The starting design is an 87-residue helical minibinder that lays its second and third helices against its target, an NAD-binding protein from Hyphomicrobiales.

Target, possibly one domain of the protein: MTKLINNVLTVSNLRNIVEAFALAKAAGVDLRALQGALAHSSGGSFILQAIGHKIGPGIAEHIAALNRKDVHAFAEAMRARGLDPATIEEWAISGPDGLPALVNAMTVPTS

Starting binder: SLERRLSRYMDADEIDTAFEILRADGGSPQAIEDALEFVVLRLWRDREQKEVNQRDGAPEVRSKSDDELKALAEELLAEMQAAVAAE

All structures and outcomes here come from computation, not experiment.

From binder helix 2, Glu14, Thr17, Glu20 and Ile21 cover the target's His62 and Leu66. From helix 3, Phe38 and Leu41 meet a hydrophobic patch formed by target Ile55, Ile59, Ile63 and Leu66. Binder Glu37 hydrogen-bonds to the backbone of target Gly56, and binder Trp44 rests on target Phe46, Ala50 and Lys54. Binder Asp11 and Asp13 form salt bridges with target Lys3 and Lys69, respectively.

Each mutant is made from, and compared with, the best design so far, called the reference.

## Mutant 1: D13Y

Problem: Would D13Y likely compromise the binder's hold on the target?

Solution: Yes, the predicted hold loosens. In helix 2, Tyr13 lies against target Leu66 and Lys69 but gives up aspartate's salt bridge. Binder Glu48 also leaves target Phe46. New contacts elsewhere apparently fail to repay these losses, and the reference stands.

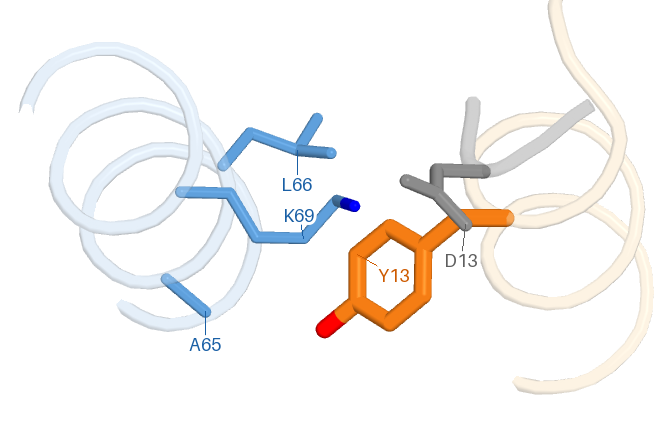
D13Y, with the old side chain gray, the new one orange, and target Ala65, Leu66 and Lys69 blue. Each close-up shows one of several predicted models, with close polar atoms joined by dashes; the text counts only contacts that most of the models share.

## Mutant 2: T17W

Problem: How would binding shift if the binder took on T17W?

Solution: It is predicted to weaken. Tryptophan keeps threonine's contacts with target His62 and Leu66 and adds Ala65. However, binder Glu37 loses its hydrogen bond and binder Leu41 leaves target Ile55, suggesting that bulk on helix 2 unsettles helix 3.

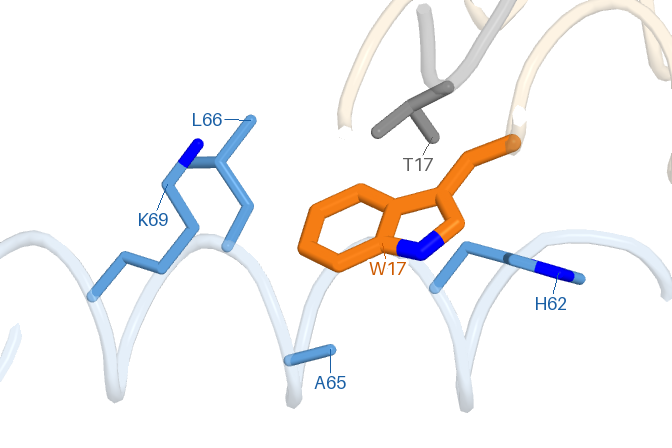
T17W beside target His62, Ala65, Leu66 and Lys69.

## Mutant 3: Q54G/A58G/D67A

Problem: Does Q54G/A58G/D67A make this binder stickier?

Solution: Yes, it is modelled as stickier and becomes the reference. These positions, in a loop, helix 4 and helix 5, have no lasting target contact before or after. Contacts do not explain the gain, and no single edit can claim it.

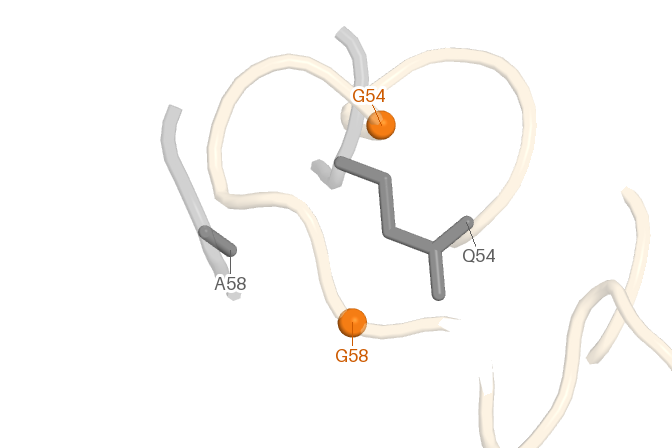
Q54G and A58G, with the old binder overlaid on the new pose and no target residue close enough to draw.

## Mutant 4: L41I

Problem: Is L41I likely to loosen the binder's grip?

Solution: Yes, a looser grip is expected. On helix 3, isoleucine still meets target Lys54 and Ile55 but trades Ile63 for Phe46. Branching nearer the backbone may keep it from filling the hydrophobic patch as leucine does.

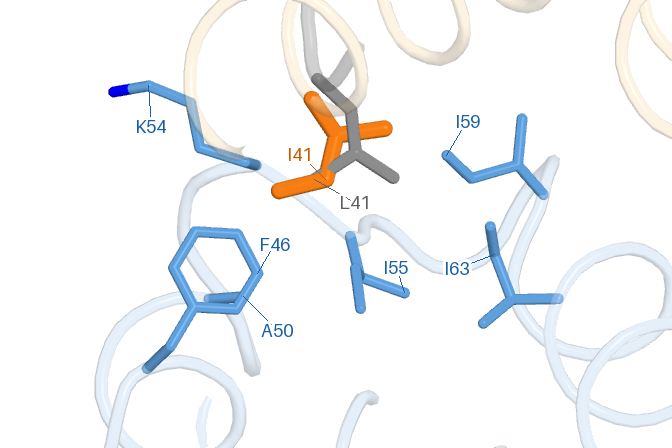
L41I among target Phe46, Lys54, Ile55 and Ile63.

## Mutant 5: E37P/L41V/R45M

Problem: How would binding respond to E37P/L41V/R45M?

Solution: Predicted binding weakens sharply. Pro37 lacks the hydrogen bond to target Gly56, Val41 loses target Ile55 and Ile63, and Met45 only grazes target Phe46, where arginine rested. Proline may also distort helix 3, but the three effects cannot be separated.

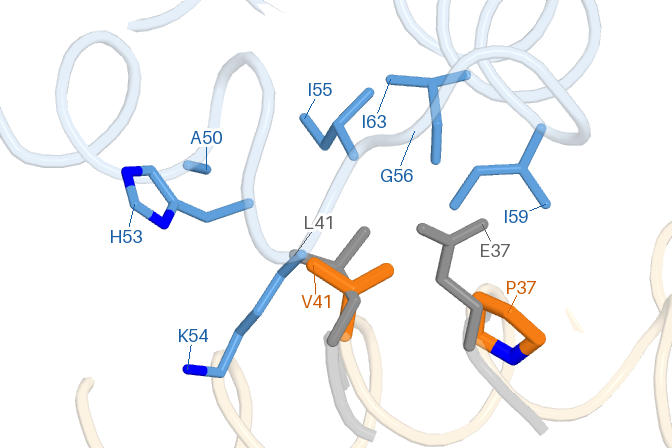
L41V and E37P near target Lys54, Ile55, Gly56, Ile59 and Ile63.

## Mutant 6: D13W

Problem: Does D13W help the binder stick?

Solution: No, it is predicted to be far less sticky. In this reference Asp13 only brushes target Leu66 and Lys69, so a broken salt bridge is not the explanation. Tryptophan settles on target Lys69 and Ala73 while binder Glu14 loses target Leu66. As with tyrosine, a large ring may disturb how helix 2 sits.

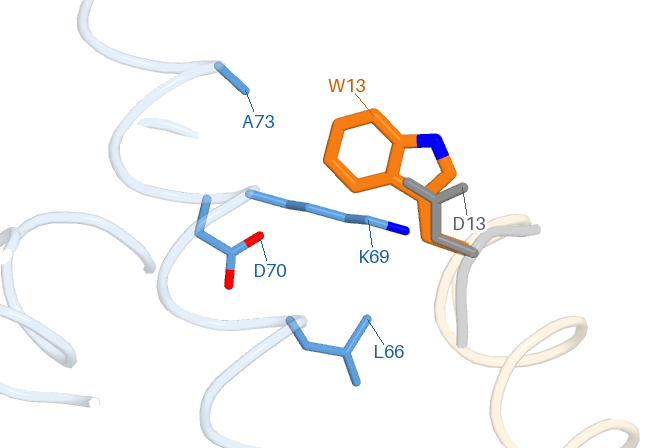
D13W beside target Leu66, Lys69, Asp70 and Ala73.

## Mutant 7: E75R

Problem: Would E75R compromise the hold on the target?

Solution: Unlikely; the computed hold stays about the same. Neither side chain at this helix 5 position steadily touches the target, which may be why reversing the charge matters little. The edit is not kept.

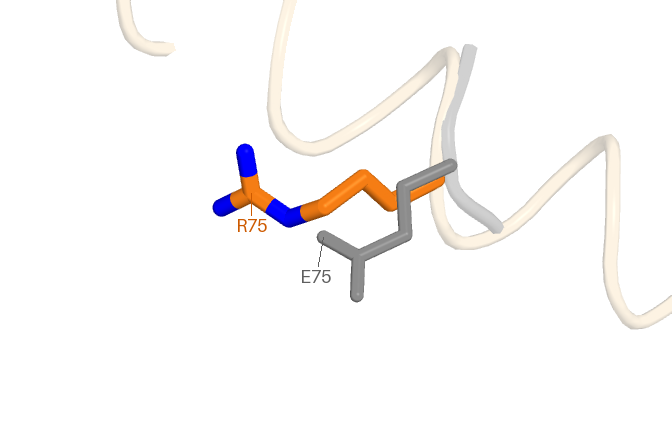
E75R, with no target residue near enough to show.

## Mutant 8: E37N

Problem: What would E37N do to binding?

Solution: It is expected to weaken binding greatly. Asparagine leans on target Lys54, losing glutamate's hydrogen bond to target Gly56 and its contact with Ile59. Binder Asp11 also loses its salt bridge. Glutamate's reach and charge probably suit the backbone of this target loop better than a short, neutral amide.

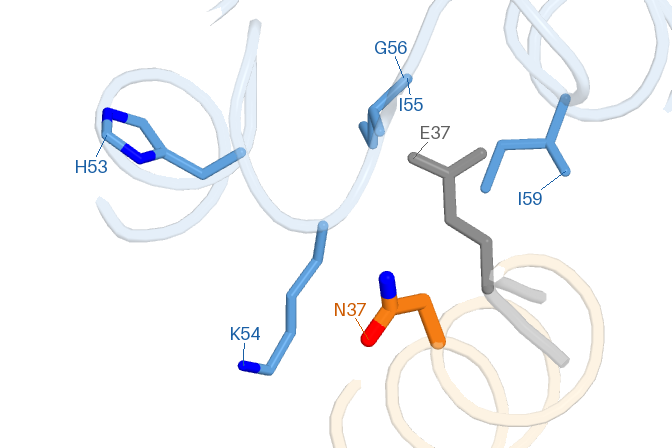
E37N facing target His53, Lys54, Ile55, Gly56 and Ile59.

## Mutant 9: D13V/E37L/V40W

Problem: Is the binder stickier with D13V/E37L/V40W?

Solution: No, it is modelled as much less sticky. Val13 meets target Lys69, and Trp40 lies on target Lys54 as valine did. Leu37 has no polar group for target Gly56 and merely skims that loop. This plausibly contributes, though the edits are not isolated.

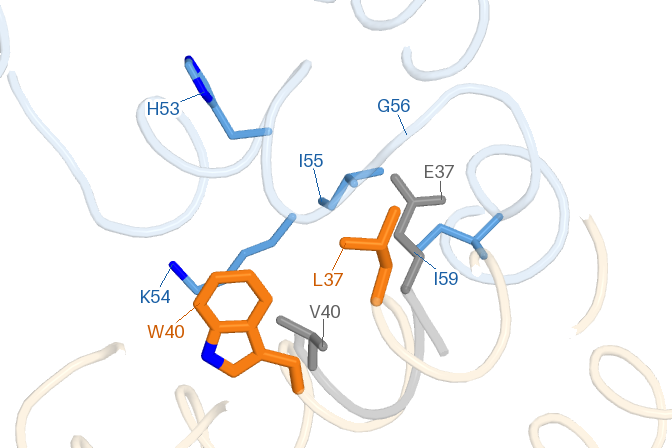
E37L and V40W near target His53, Lys54, Gly56 and Ile59.

## Mutant 10: R45G

Problem: Is R45G likely to undermine the binder's hold?

Solution: Yes, the predicted hold weakens. Arg45 lies against target Phe46, which glycine hardly reaches. A long side chain probably helps cover that ring, and glycine may also make helix 3 less stable.

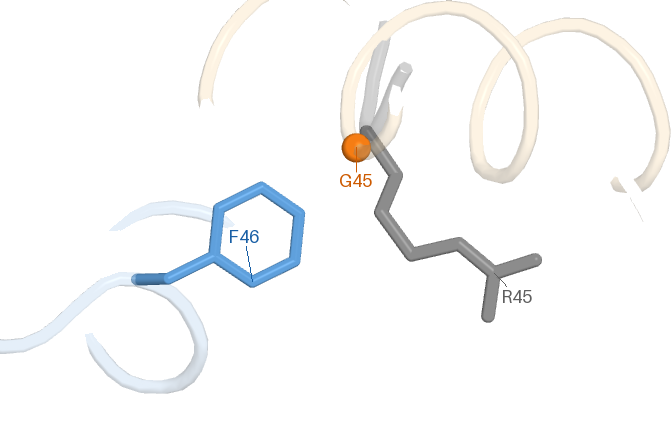
R45G beside target Phe46.

## Mutant 11: K50P

Problem: How would binding change with K50P?

Solution: It is predicted to strengthen, and this mutant becomes the reference. Neither lysine nor proline keeps contact with the target from this loop position. Proline may stiffen the loop, but the contacts offer no explanation.

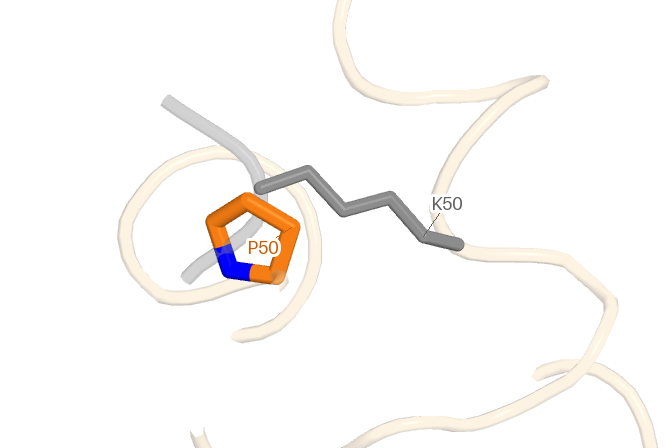
K50P, with the old binder overlaid on the new pose and no target residue in drawing range.

## Mutant 12: E37Y/F38S/V52N

Problem: Does E37Y/F38S/V52N make for a stickier binder?

Solution: No, predicted stickiness drops steeply. In the reference, Glu37 bonds to target Gly56, Phe38 covers target Ile63 and Leu66, and loop residue Val52 touches target Asn6. The mutant cannot be placed reliably, so its contacts are unknown. Losing a polar anchor and hydrophobic cover together is a plausible cause.

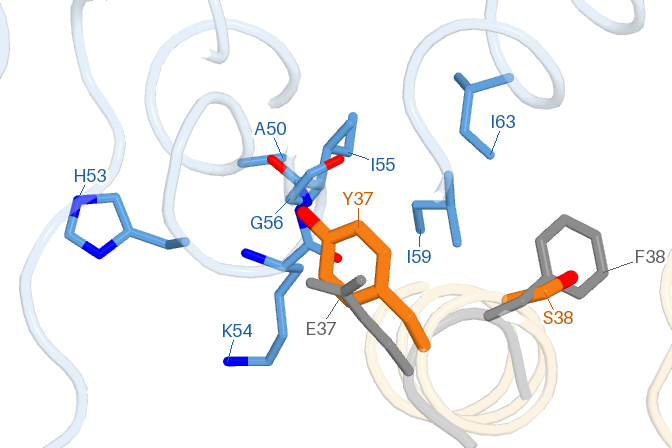
E37Y and F38S, laid onto the earlier design's pose, near target Lys54, Gly56, Ile59 and Ile63.

## Mutant 13: I21F

Problem: Would I21F put the binder's grip at risk?

Solution: Yes, the computed grip is far weaker. On helix 2, phenylalanine keeps isoleucine's contact with target His62 and adds Ile59, so the contacts do not explain the drop. The rigid ring may fit this space poorly.

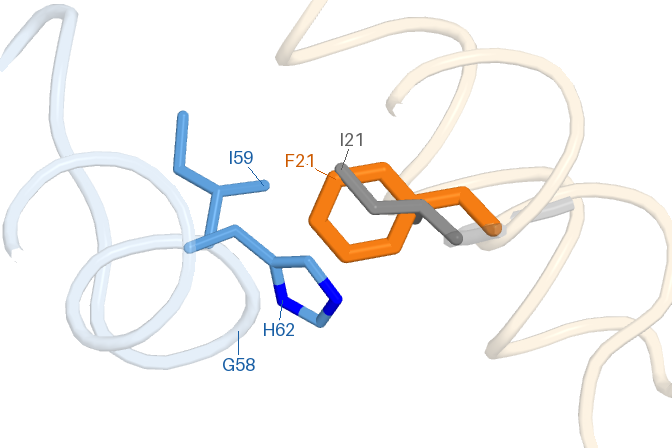
I21F beside target Gly58, Ile59 and His62.

## Mutant 14: N53L

Problem: How would binding shift with N53L?

Solution: It is expected to strengthen, and the edit joins the reference. Like asparagine, leucine in this loop only grazes target Lys3. Binder Trp44 gains a contact with target Gln49, so the benefit may be indirect.

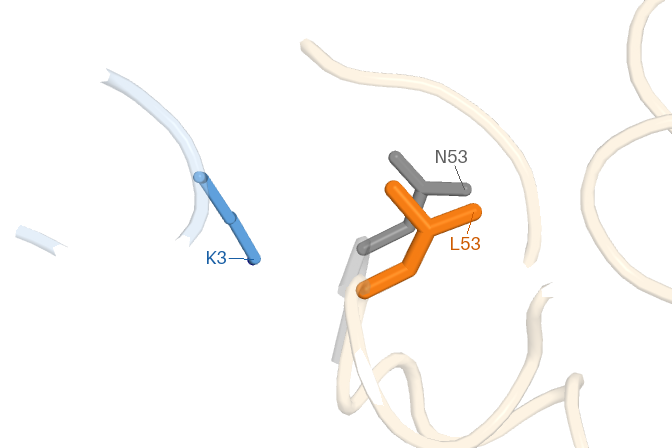
N53L near target Lys3.

## Mutant 15: I21N

Problem: Does I21N make the binder cling more tightly?

Solution: No, it is predicted to cling far less well. Asparagine stays against target His62 and even adds a hydrogen bond to it, while binder Trp44 loses target Gln49. Together with I21F, this suggests that position 21 needs both moderate size and nonpolar character.

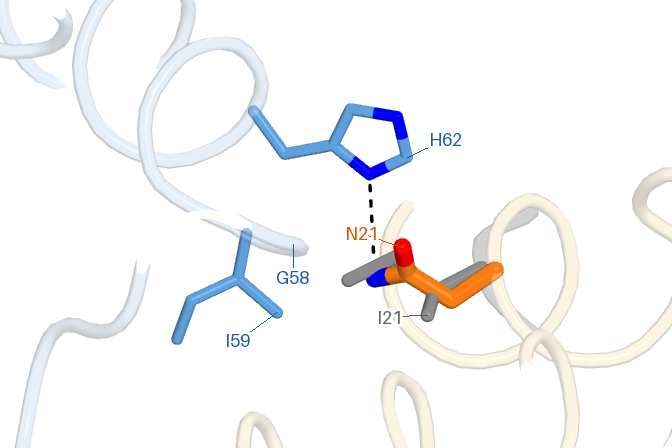
I21N beside target Gly58, Ile59 and His62.

## Mutant 16: R45M/Q49E/L53K

Problem: Would R45M/Q49E/L53K likely compromise the hold?

Solution: Yes, the modelled hold weakens severely. The binder shifts, and its positions 45 and 49 both leave target Phe46. Met45 instead meets target Leu66 and makes a backbone hydrogen bond with target Asn6, while binder Glu49 and Lys53 have no steady partner. New salt bridges to target Lys69 apparently cannot offset lost packing, including some along helix 2. No one edit can be blamed.

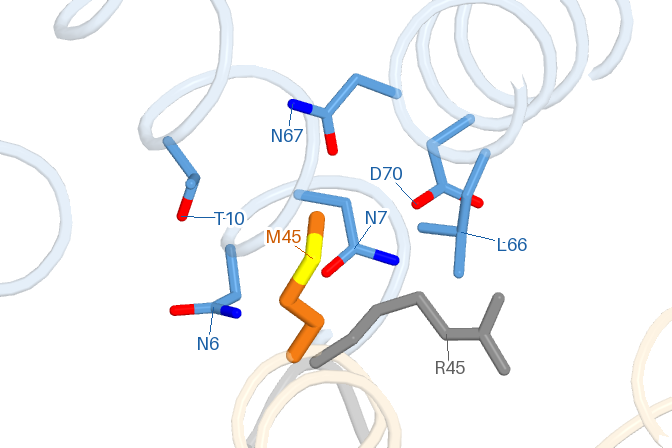
R45M, with the old binder overlaid on the new pose, near target Asn6, Asn7 and Leu66.

## The resulting design

The best design is mutant 14, carrying K50P/N53L/Q54G/A58G/D67A. It is predicted to bind far better than the start, with a confidently modelled interface.

Final binder: SLERRLSRYMDADEIDTAFEILRADGGSPQAIEDALEFVVLRLWRDREQPEVLGRDGGPEVRSKSDAELKALAEELLAEMQAAVAAE

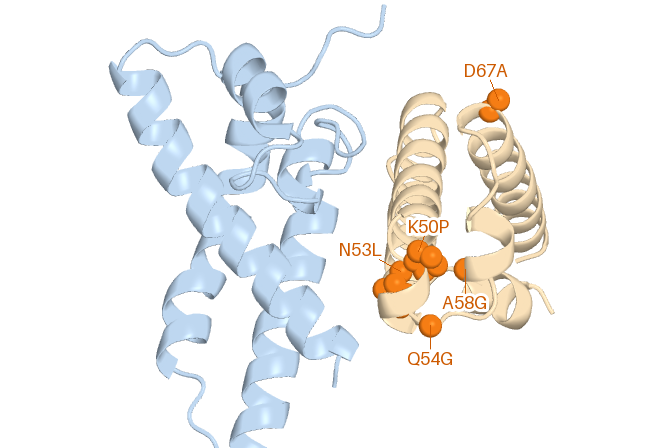
The final complex, with the target pale blue, the binder pale orange and side chains that differ from the start as orange spheres.

## What this target wants

The predictions favor preserving the contact face of helices 2 and 3, since every gain comes from positions with little or no target contact, including two separate edits in the loop after helix 3.

On binder helix 3, they favor glutamate at 37 to reach the backbone of target Gly56, leucine at 41 for target Ile55 and Ile63, and arginine's long side chain at 45 over target Phe46. Binder Phe38 and Trp44 supply broad aromatic packing, though neither is tested alone. On helix 2, they favor compact Thr17 and aliphatic Ile21 against target His62, and small, acidic Asp13 near target Lys69.

They disfavor aromatic rings at binder positions 13, 17 and 21, a polar amide at 21, replacing Glu37, branching near the backbone at 41, and glycine at 45. On this surface, an extra contact or hydrogen bond does not by itself mean stronger predicted binding.